# Substitutions in a minibinder against the EmrR transcriptional regulator

The target was EmrR, a MarR/EmrR family transcriptional regulator from Caudoviricetes.

Target sequence: MITITKPVFSDNAKKVLKHLQENQGKDETFKDIAKAVHLTDKATNCIITSSLVRKGYAVRELQPDGGTNFIRLTDEGMKVDPEITVTYTK

Starting binder sequence: SSEDLKFFKSFVESSDLSPKNKAKGEKIIKKGGNFTDEEIDEAMHDLASIYEEVYDNPDLKSPEVLKKLSKLMNDLMAIAEEIDKSR

All structures and outcomes here came from computational prediction and assessment of the interface, not from measurement.

## 1. Tyr51Trp

Adding Tyr51Trp to the binder was predicted to make binding much weaker than in the template, the best design so far and at this point the starting sequence. Tyr51, on the binder's third helix, had rested against target Thr40 and Lys42. With tryptophan there, no reliable bound arrangement emerged, perhaps because the larger indole did not fit where the phenol ring had.

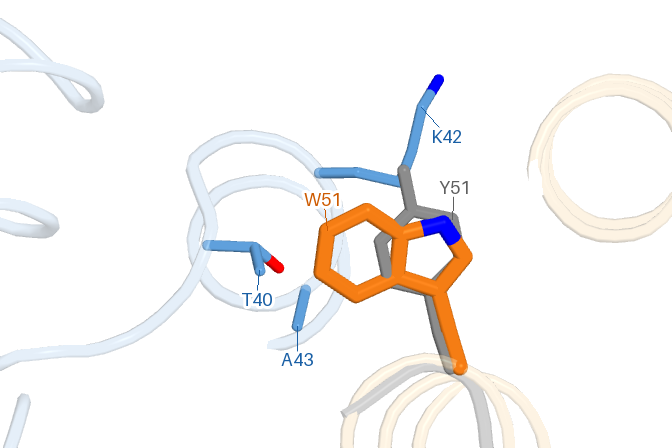
Tyr51Trp overlaid on the template's pose near Thr40, Lys42 and Ala43, with the old side chain gray, the new one orange and target residues blue. The close-ups each come from a single predicted structure, whose polar contacts are dashed; only those that persist from model to model count as bonds in the text.

## 2. Glu52Tyr

Introducing Glu52Tyr sharply lowered predicted binding. Glu52, also on helix 3, had lain against target Leu39, Thr40 and Ala43, hydrogen bonding to both the backbone and side chain of Thr40. The variant could not be placed on the target with confidence. A rigid aromatic ring probably could not reproduce the way glutamate met this loop.

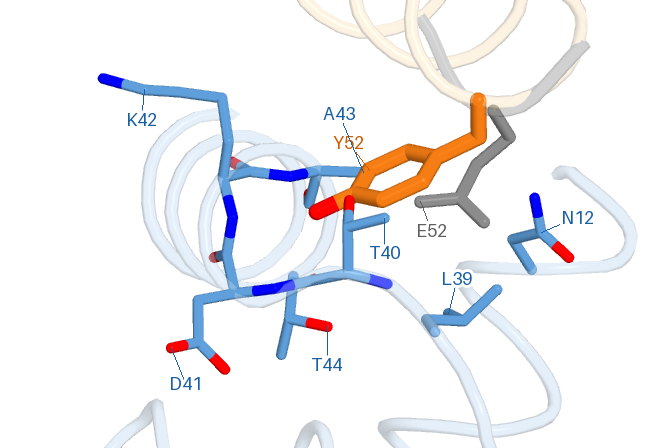
Glu52Tyr superimposed on the template's pose, with target residues including Leu39, Thr40 and Ala43.

## 3. Glu52Asn

The Glu52Asn variant's computed affinity was far below the template's. Asparagine can hydrogen bond, but it is a methylene shorter than glutamate and uncharged. The model gave no dependable complex, which suggested that polarity alone was not enough to engage target Thr40.

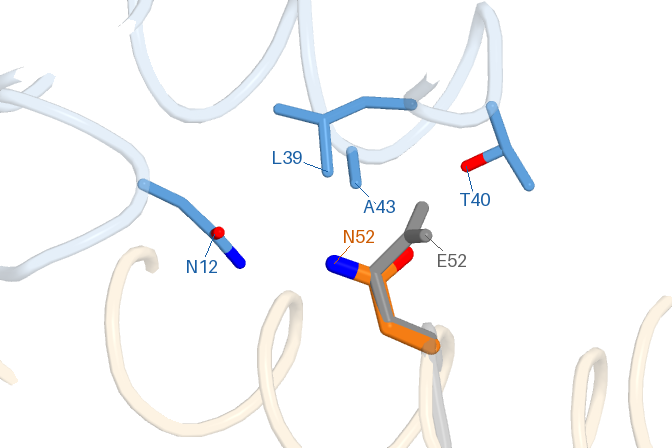
Glu52Asn laid onto the template's pose beside target Asn12, Leu39, Thr40 and Ala43.

## 4. Tyr55Phe

Adding Tyr55Phe made little difference to predicted binding. At this helix 3 position, phenylalanine leaned on target Thr40 just as tyrosine had, so the ring appeared to supply the contact without help from the hydroxyl. The template kept its tyrosine.

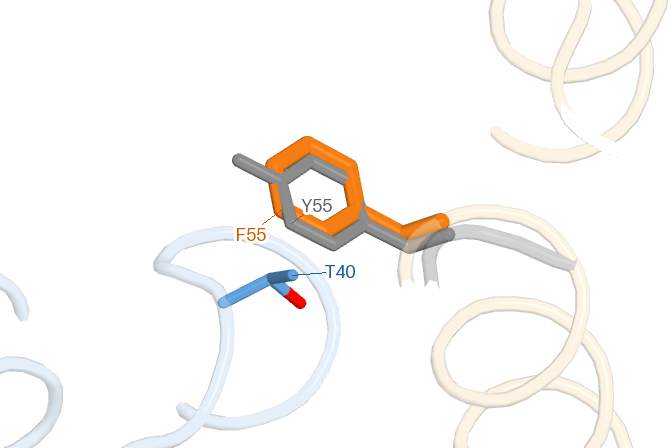
Tyr55Phe next to target Thr40.

## 5. Asp41Lys

Introducing Asp41Lys cut predicted binding severely. The binder's Asp41, on helix 3, had sat against target Ser50 and Arg54 and formed salt bridges with Arg54 and Lys55. The variant had no credible docked structure. Lysine put a longer, positive side chain into a basic patch, and both its charge and its length may have counted against it.

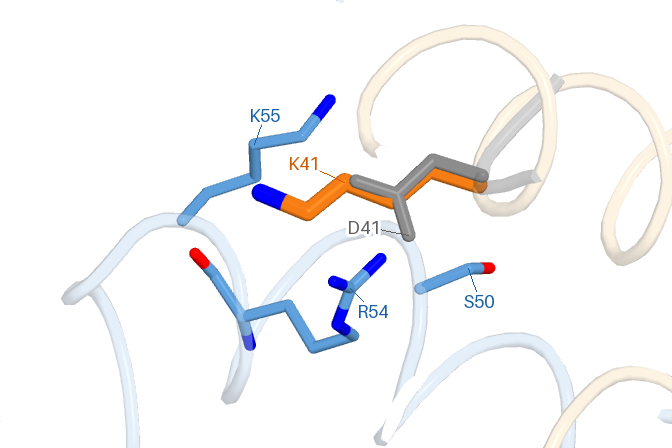
Asp41Lys overlaid on the template's pose near target Ser50, Arg54 and Lys55.

## 6. Ile40Arg

The Ile40Arg variant's affinity appeared much lower than the template's in the calculation. Ile40, on binder helix 3, had only grazed target Arg54, yet replacing it left the binding mode uncertain. So small a contact hardly explained the loss. Repulsion between the arginines, or disturbed packing within the binder, might have been responsible.

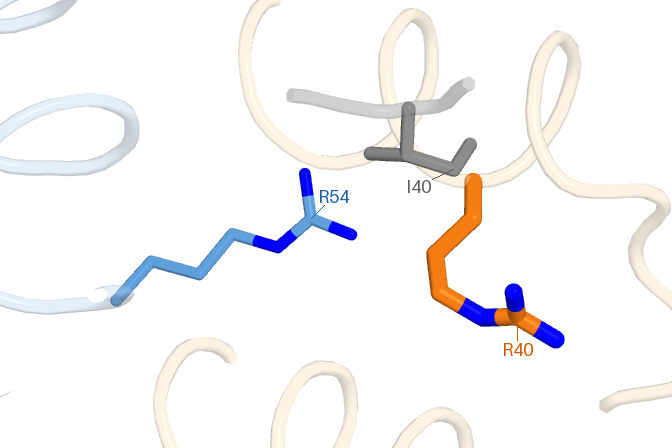
Ile40Arg beside target Arg54.

## 7. Ala80Trp

Adding Ala80Trp was expected to weaken binding greatly. Ala80, on the binder's fourth helix, had tucked against target Arg54. Tryptophan can stack on arginine, but no convincing complex formed in the model. A site that suited a methyl group probably had no room for an indole.

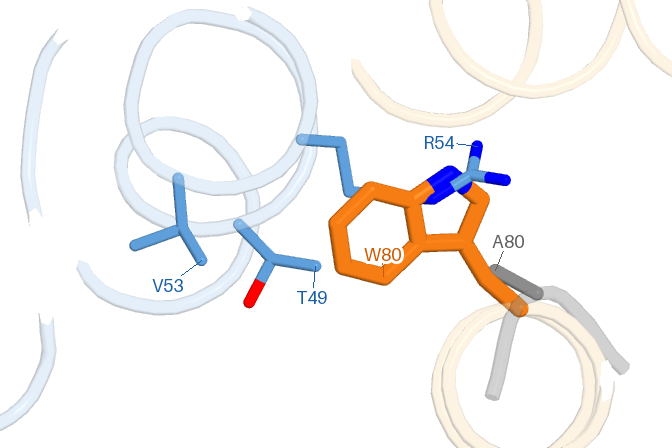
Ala80Trp superimposed on the template's pose near target Thr49, Val53 and Arg54.

## 8. Asp41Glu

Introducing Asp41Glu lowered modelled binding steeply, and the binder's placement became unreliable. Glutamate preserved the charge that had paired with target Arg54 and Lys55, adding only a methylene. Taken with the lysine variant, this suggested that the position needed aspartate's short reach, and that a negative charge alone would not do.

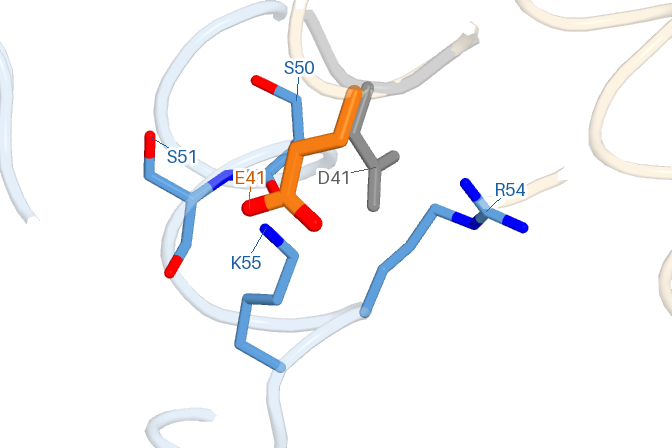
Asp41Glu laid onto the template's pose near target Ser50, Ser51, Arg54 and Lys55.

## 9. Ala80Glu

The Ala80Glu variant's predicted affinity fell far short of the template's. An acid in place of the alanine that touched target Arg54 could in principle have made a salt bridge, but the prediction settled on no trustworthy pose. Glutamate and tryptophan have little in common beyond being larger than alanine, so limited space was the simplest inference.

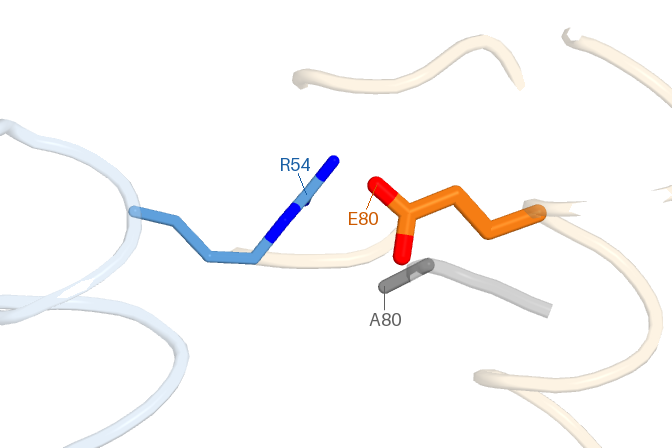
Ala80Glu overlaid on the template's pose beside target Arg54.

## 10. Met44Phe

Adding Met44Phe was predicted to make binding far weaker. Met44 extended from binder helix 3 onto Cys46, Thr49 and Ser50 of a target helix. Phenylalanine kept the hydrophobic character but gave no well-defined complex. Its flat, stiff ring was probably unable to follow that surface as the flexible methionine had.

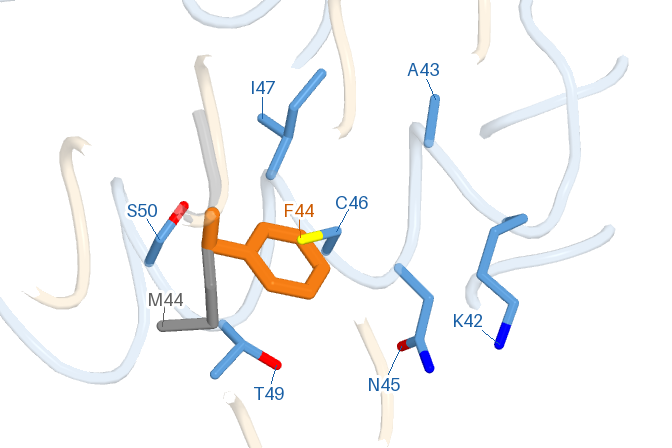
Met44Phe superimposed on the template's pose, with target residues including Cys46, Thr49 and Ser50.

## 11. Met77Glu

Introducing Met77Glu raised predicted binding, and this variant became the template. Met77, on helix 4, had packed against target Thr49, whereas glutamate only brushed it. Meanwhile, binder Ala48 gained contact with target Cys46. The helices may have settled a little differently, but the glutamate's own contacts did not explain the improvement.

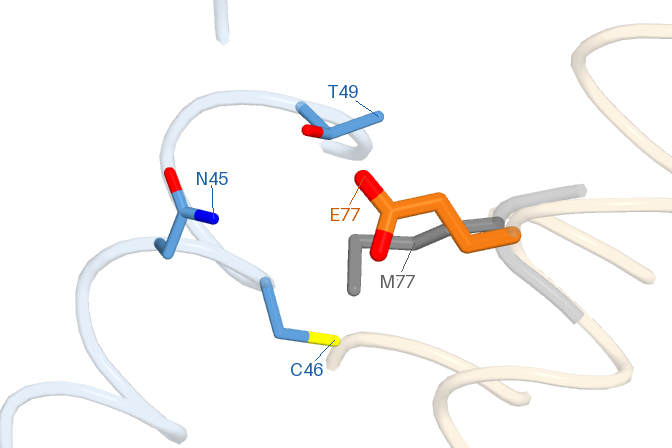
Met77Glu near target Asn45, Cys46 and Thr49.

## 12. Met44Leu

The Met44Leu variant's computed affinity was much lower than that of the new template. Leucine is close to methionine in size and hydrophobicity, yet the binder no longer docked with any certainty. Leucine and phenylalanine both branch at the gamma carbon, so the surface formed by target Cys46, Thr49 and Ser50 seemed to favor a slender, unbranched chain.

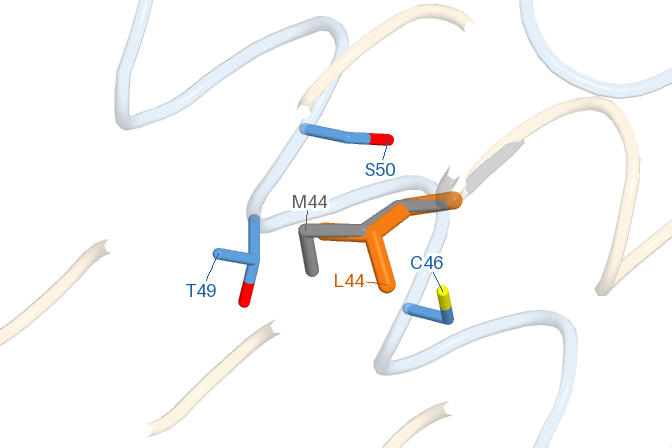
Met44Leu laid onto the template's pose against target Cys46, Thr49 and Ser50.

## 13. Met73Asp

Adding Met73Asp was expected to weaken binding drastically. Met73, on helix 4, had packed against target Lys42 and Cys46. Although aspartate offered an opposite charge to the lysine, no reliable pose resulted. It probably gave up the nonpolar packing and left a carboxylate poorly solvated at the interface.

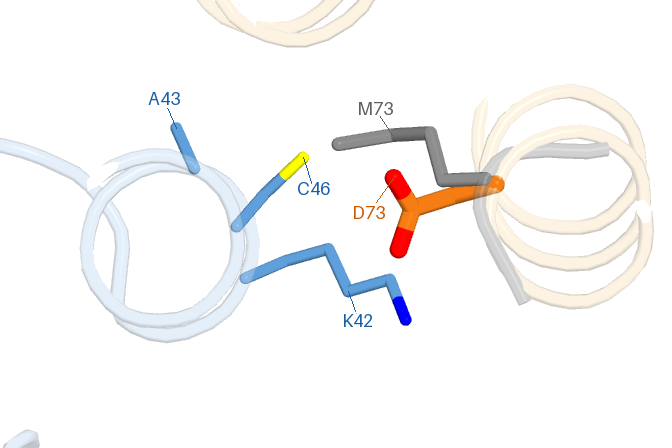
Met73Asp overlaid on the template's pose near target Lys42, Ala43 and Cys46.

## 14. Asp84Gln

Introducing Asp84Gln greatly reduced predicted binding. Asp84, late in helix 4, had formed a salt bridge with target Arg54, which binder Asp37 and Asp41 also engaged from helix 3. Neutral glutamine could not make that ion pair, and the modelled complex became doubtful. The lost charge was the likely cause, though the side chain had also grown longer.

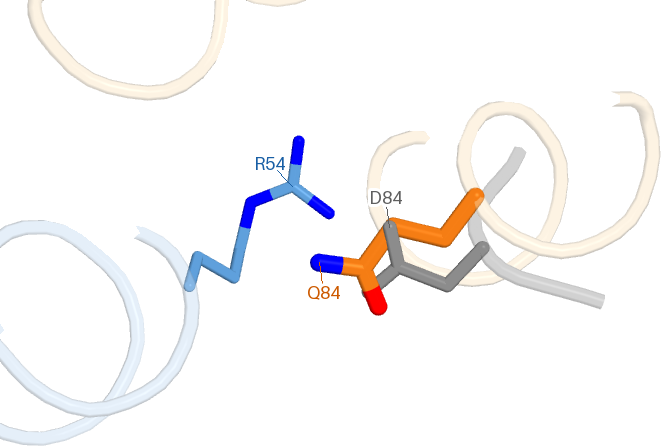
Asp84Gln superimposed on the template's pose beside target Arg54.

## 15. Glu52Gln

The Glu52Gln variant's predicted affinity was about the same as the template's, and it was not carried forward. Glutamine retained the packing on target Leu39 and Thr40 and the hydrogen bonds to Thr40's backbone and side chain. Its contact with target Ala43 lapsed, as did that between binder Ala48 and target Ile47. Set beside asparagine and tyrosine, it suggested that reach and hydrogen-bond geometry mattered more here than charge.

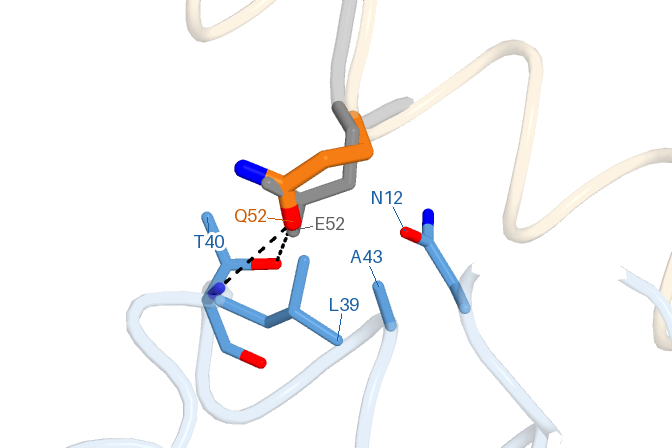
Glu52Gln near target Asn12, Leu39, Thr40 and Ala43.

## 16. Ser49Gly

Adding Ser49Gly made binding weaker in the prediction. Ser49, on binder helix 3, had lightly touched target Asn12, and glycine made no consistent contact with the target. Losing that touch may have contributed, as may glycine's tendency to destabilize a helix.

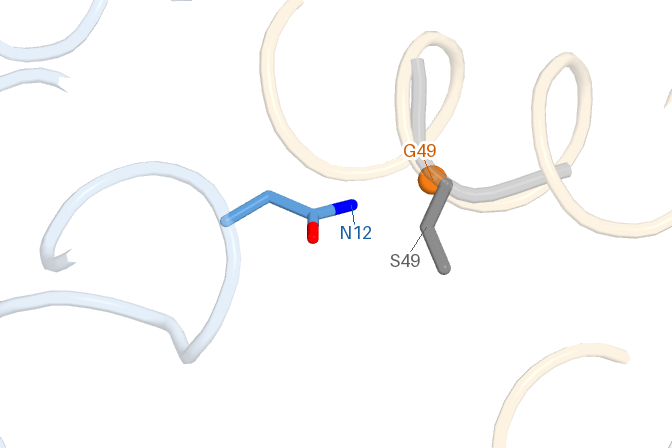
Ser49Gly near target Asn12.

## 17. Ser49Asp

Introducing Ser49Asp increased predicted binding, and the variant became the template. Aspartate turned serine's glancing contact with target Asn12 into a hydrogen bond, plausibly because its carboxylate reached farther and made a good acceptor for the amide. Binder His45 also picked up a hydrogen bond to target Ser51, which may have helped. Binder Lys27 came close to target Lys6, a potentially repulsive pairing that did not cancel the gain.

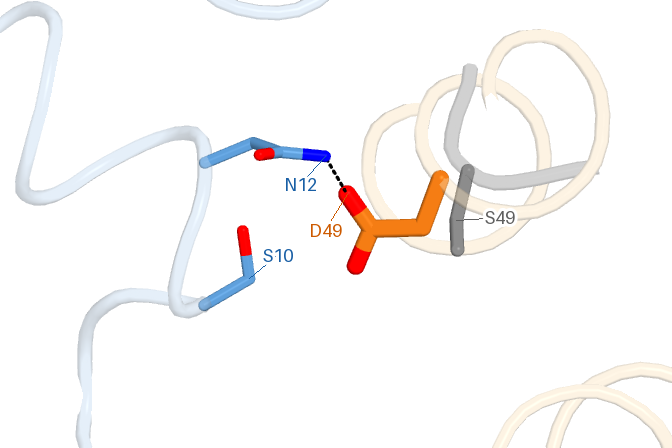
Ser49Asp near target Ser10 and Asn12.

## 18. Glu52Ser

The Glu52Ser variant's modelled affinity was lower than the template's. Serine merely skimmed target Asn12, Leu39 and Ala43, and the hydrogen bonds to Thr40 were gone. This again pointed to a need for a polar group at the reach of glutamate or glutamine, although the contacts did not explain why serine cost less than asparagine had.

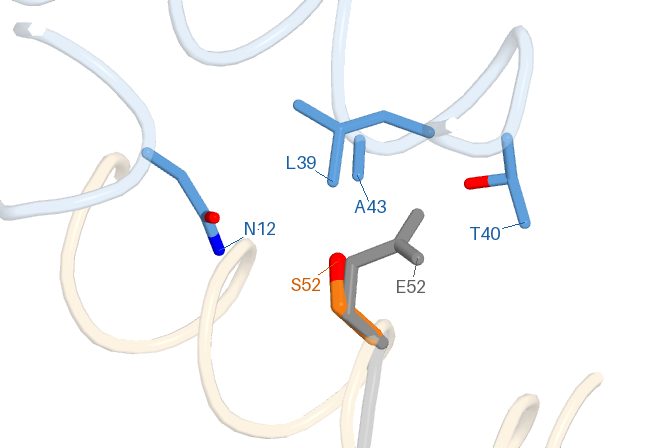
Glu52Ser near target Asn12, Leu39, Thr40 and Ala43.

## 19. His45Asp

Adding His45Asp was predicted to make binding tighter, and the substitution was kept. In the template, His45 on helix 3 had hydrogen bonded to target Ser51, whereas aspartate bonded to both Ser50 and Ser51. A compact carboxylate probably suited these neighboring hydroxyls better than the imidazole did. Binder Lys27 also no longer lay close to target Lys6, which may have eased repulsion, while binder Asp41 lost its packing against target Lys55.

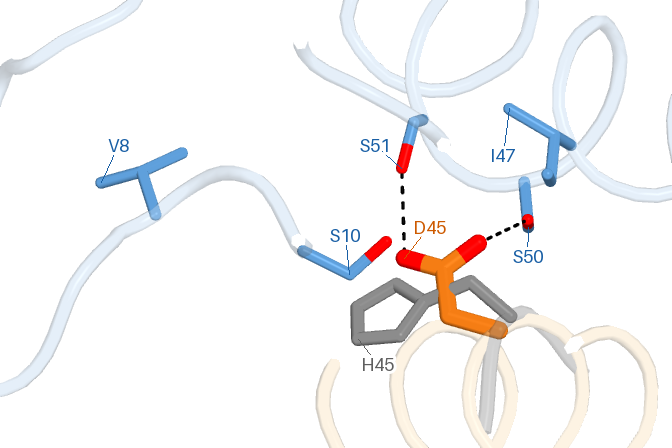
His45Asp near target Val8, Ser10, Ile47, Ser50 and Ser51.

## The resulting design

The best design combined Met77Glu, Ser49Asp and His45Asp. It was predicted to bind far better than the starting binder, with a confidently modelled interface.

Final binder sequence: SSEDLKFFKSFVESSDLSPKNKAKGEKIIKKGGNFTDEEIDEAMDDLADIYEEVYDNPDLKSPEVLKKLSKLMNDLEAIAEEIDKSR

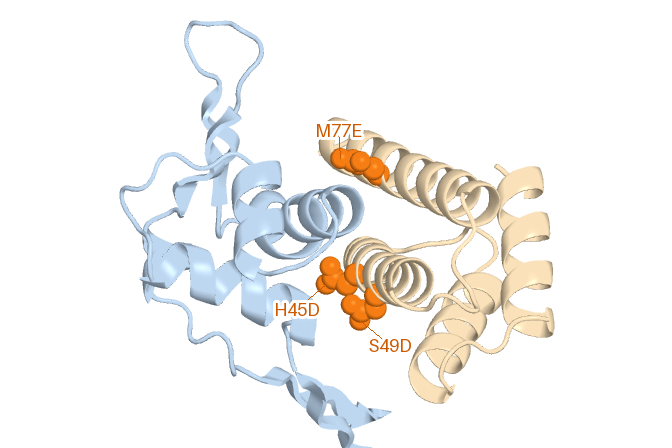
The whole final complex, with the target pale blue, the binder pale orange and the side chains that differ from the start as orange spheres.

## What this target wants from a binder

The predictions favored acidic side chains around target Arg54, supplied by binder Asp37, Asp41 and Asp84. The fit appeared exacting, since neither glutamate nor lysine could replace Asp41, and glutamine could not replace Asp84. Nearby, position 80 was best left as a small alanine, and arginine at position 40 was strongly disfavored.

Across target Cys46 and its neighbors, the models preferred flexible, nonpolar methionines at binder positions 44 and 73, with Ala48 packed against target Ala43, Cys46 and Ile47. Leucine or phenylalanine at 44 and aspartate at 73 were substitutions to avoid. Position 77 did better with glutamate than with methionine, for reasons that remained unclear.

The target's polar groups favored short acids on binder helix 3, with Asp45 meeting target Ser50 and Ser51, and Asp49, where glycine did poorly, meeting target Asn12. In the final model, binder Glu42 also paired with target Lys6, and binder Ser70 and Asn74 hydrogen bonded to target Lys42, though none of these positions was varied.

At target Thr40, the predictions favored glutamate or glutamine at binder position 52, able to hydrogen bond to both backbone and side chain, over shorter or aromatic residues. Rings packed on either side, with tyrosine preferred to tryptophan at 51, and tyrosine or phenylalanine serving about equally at 55.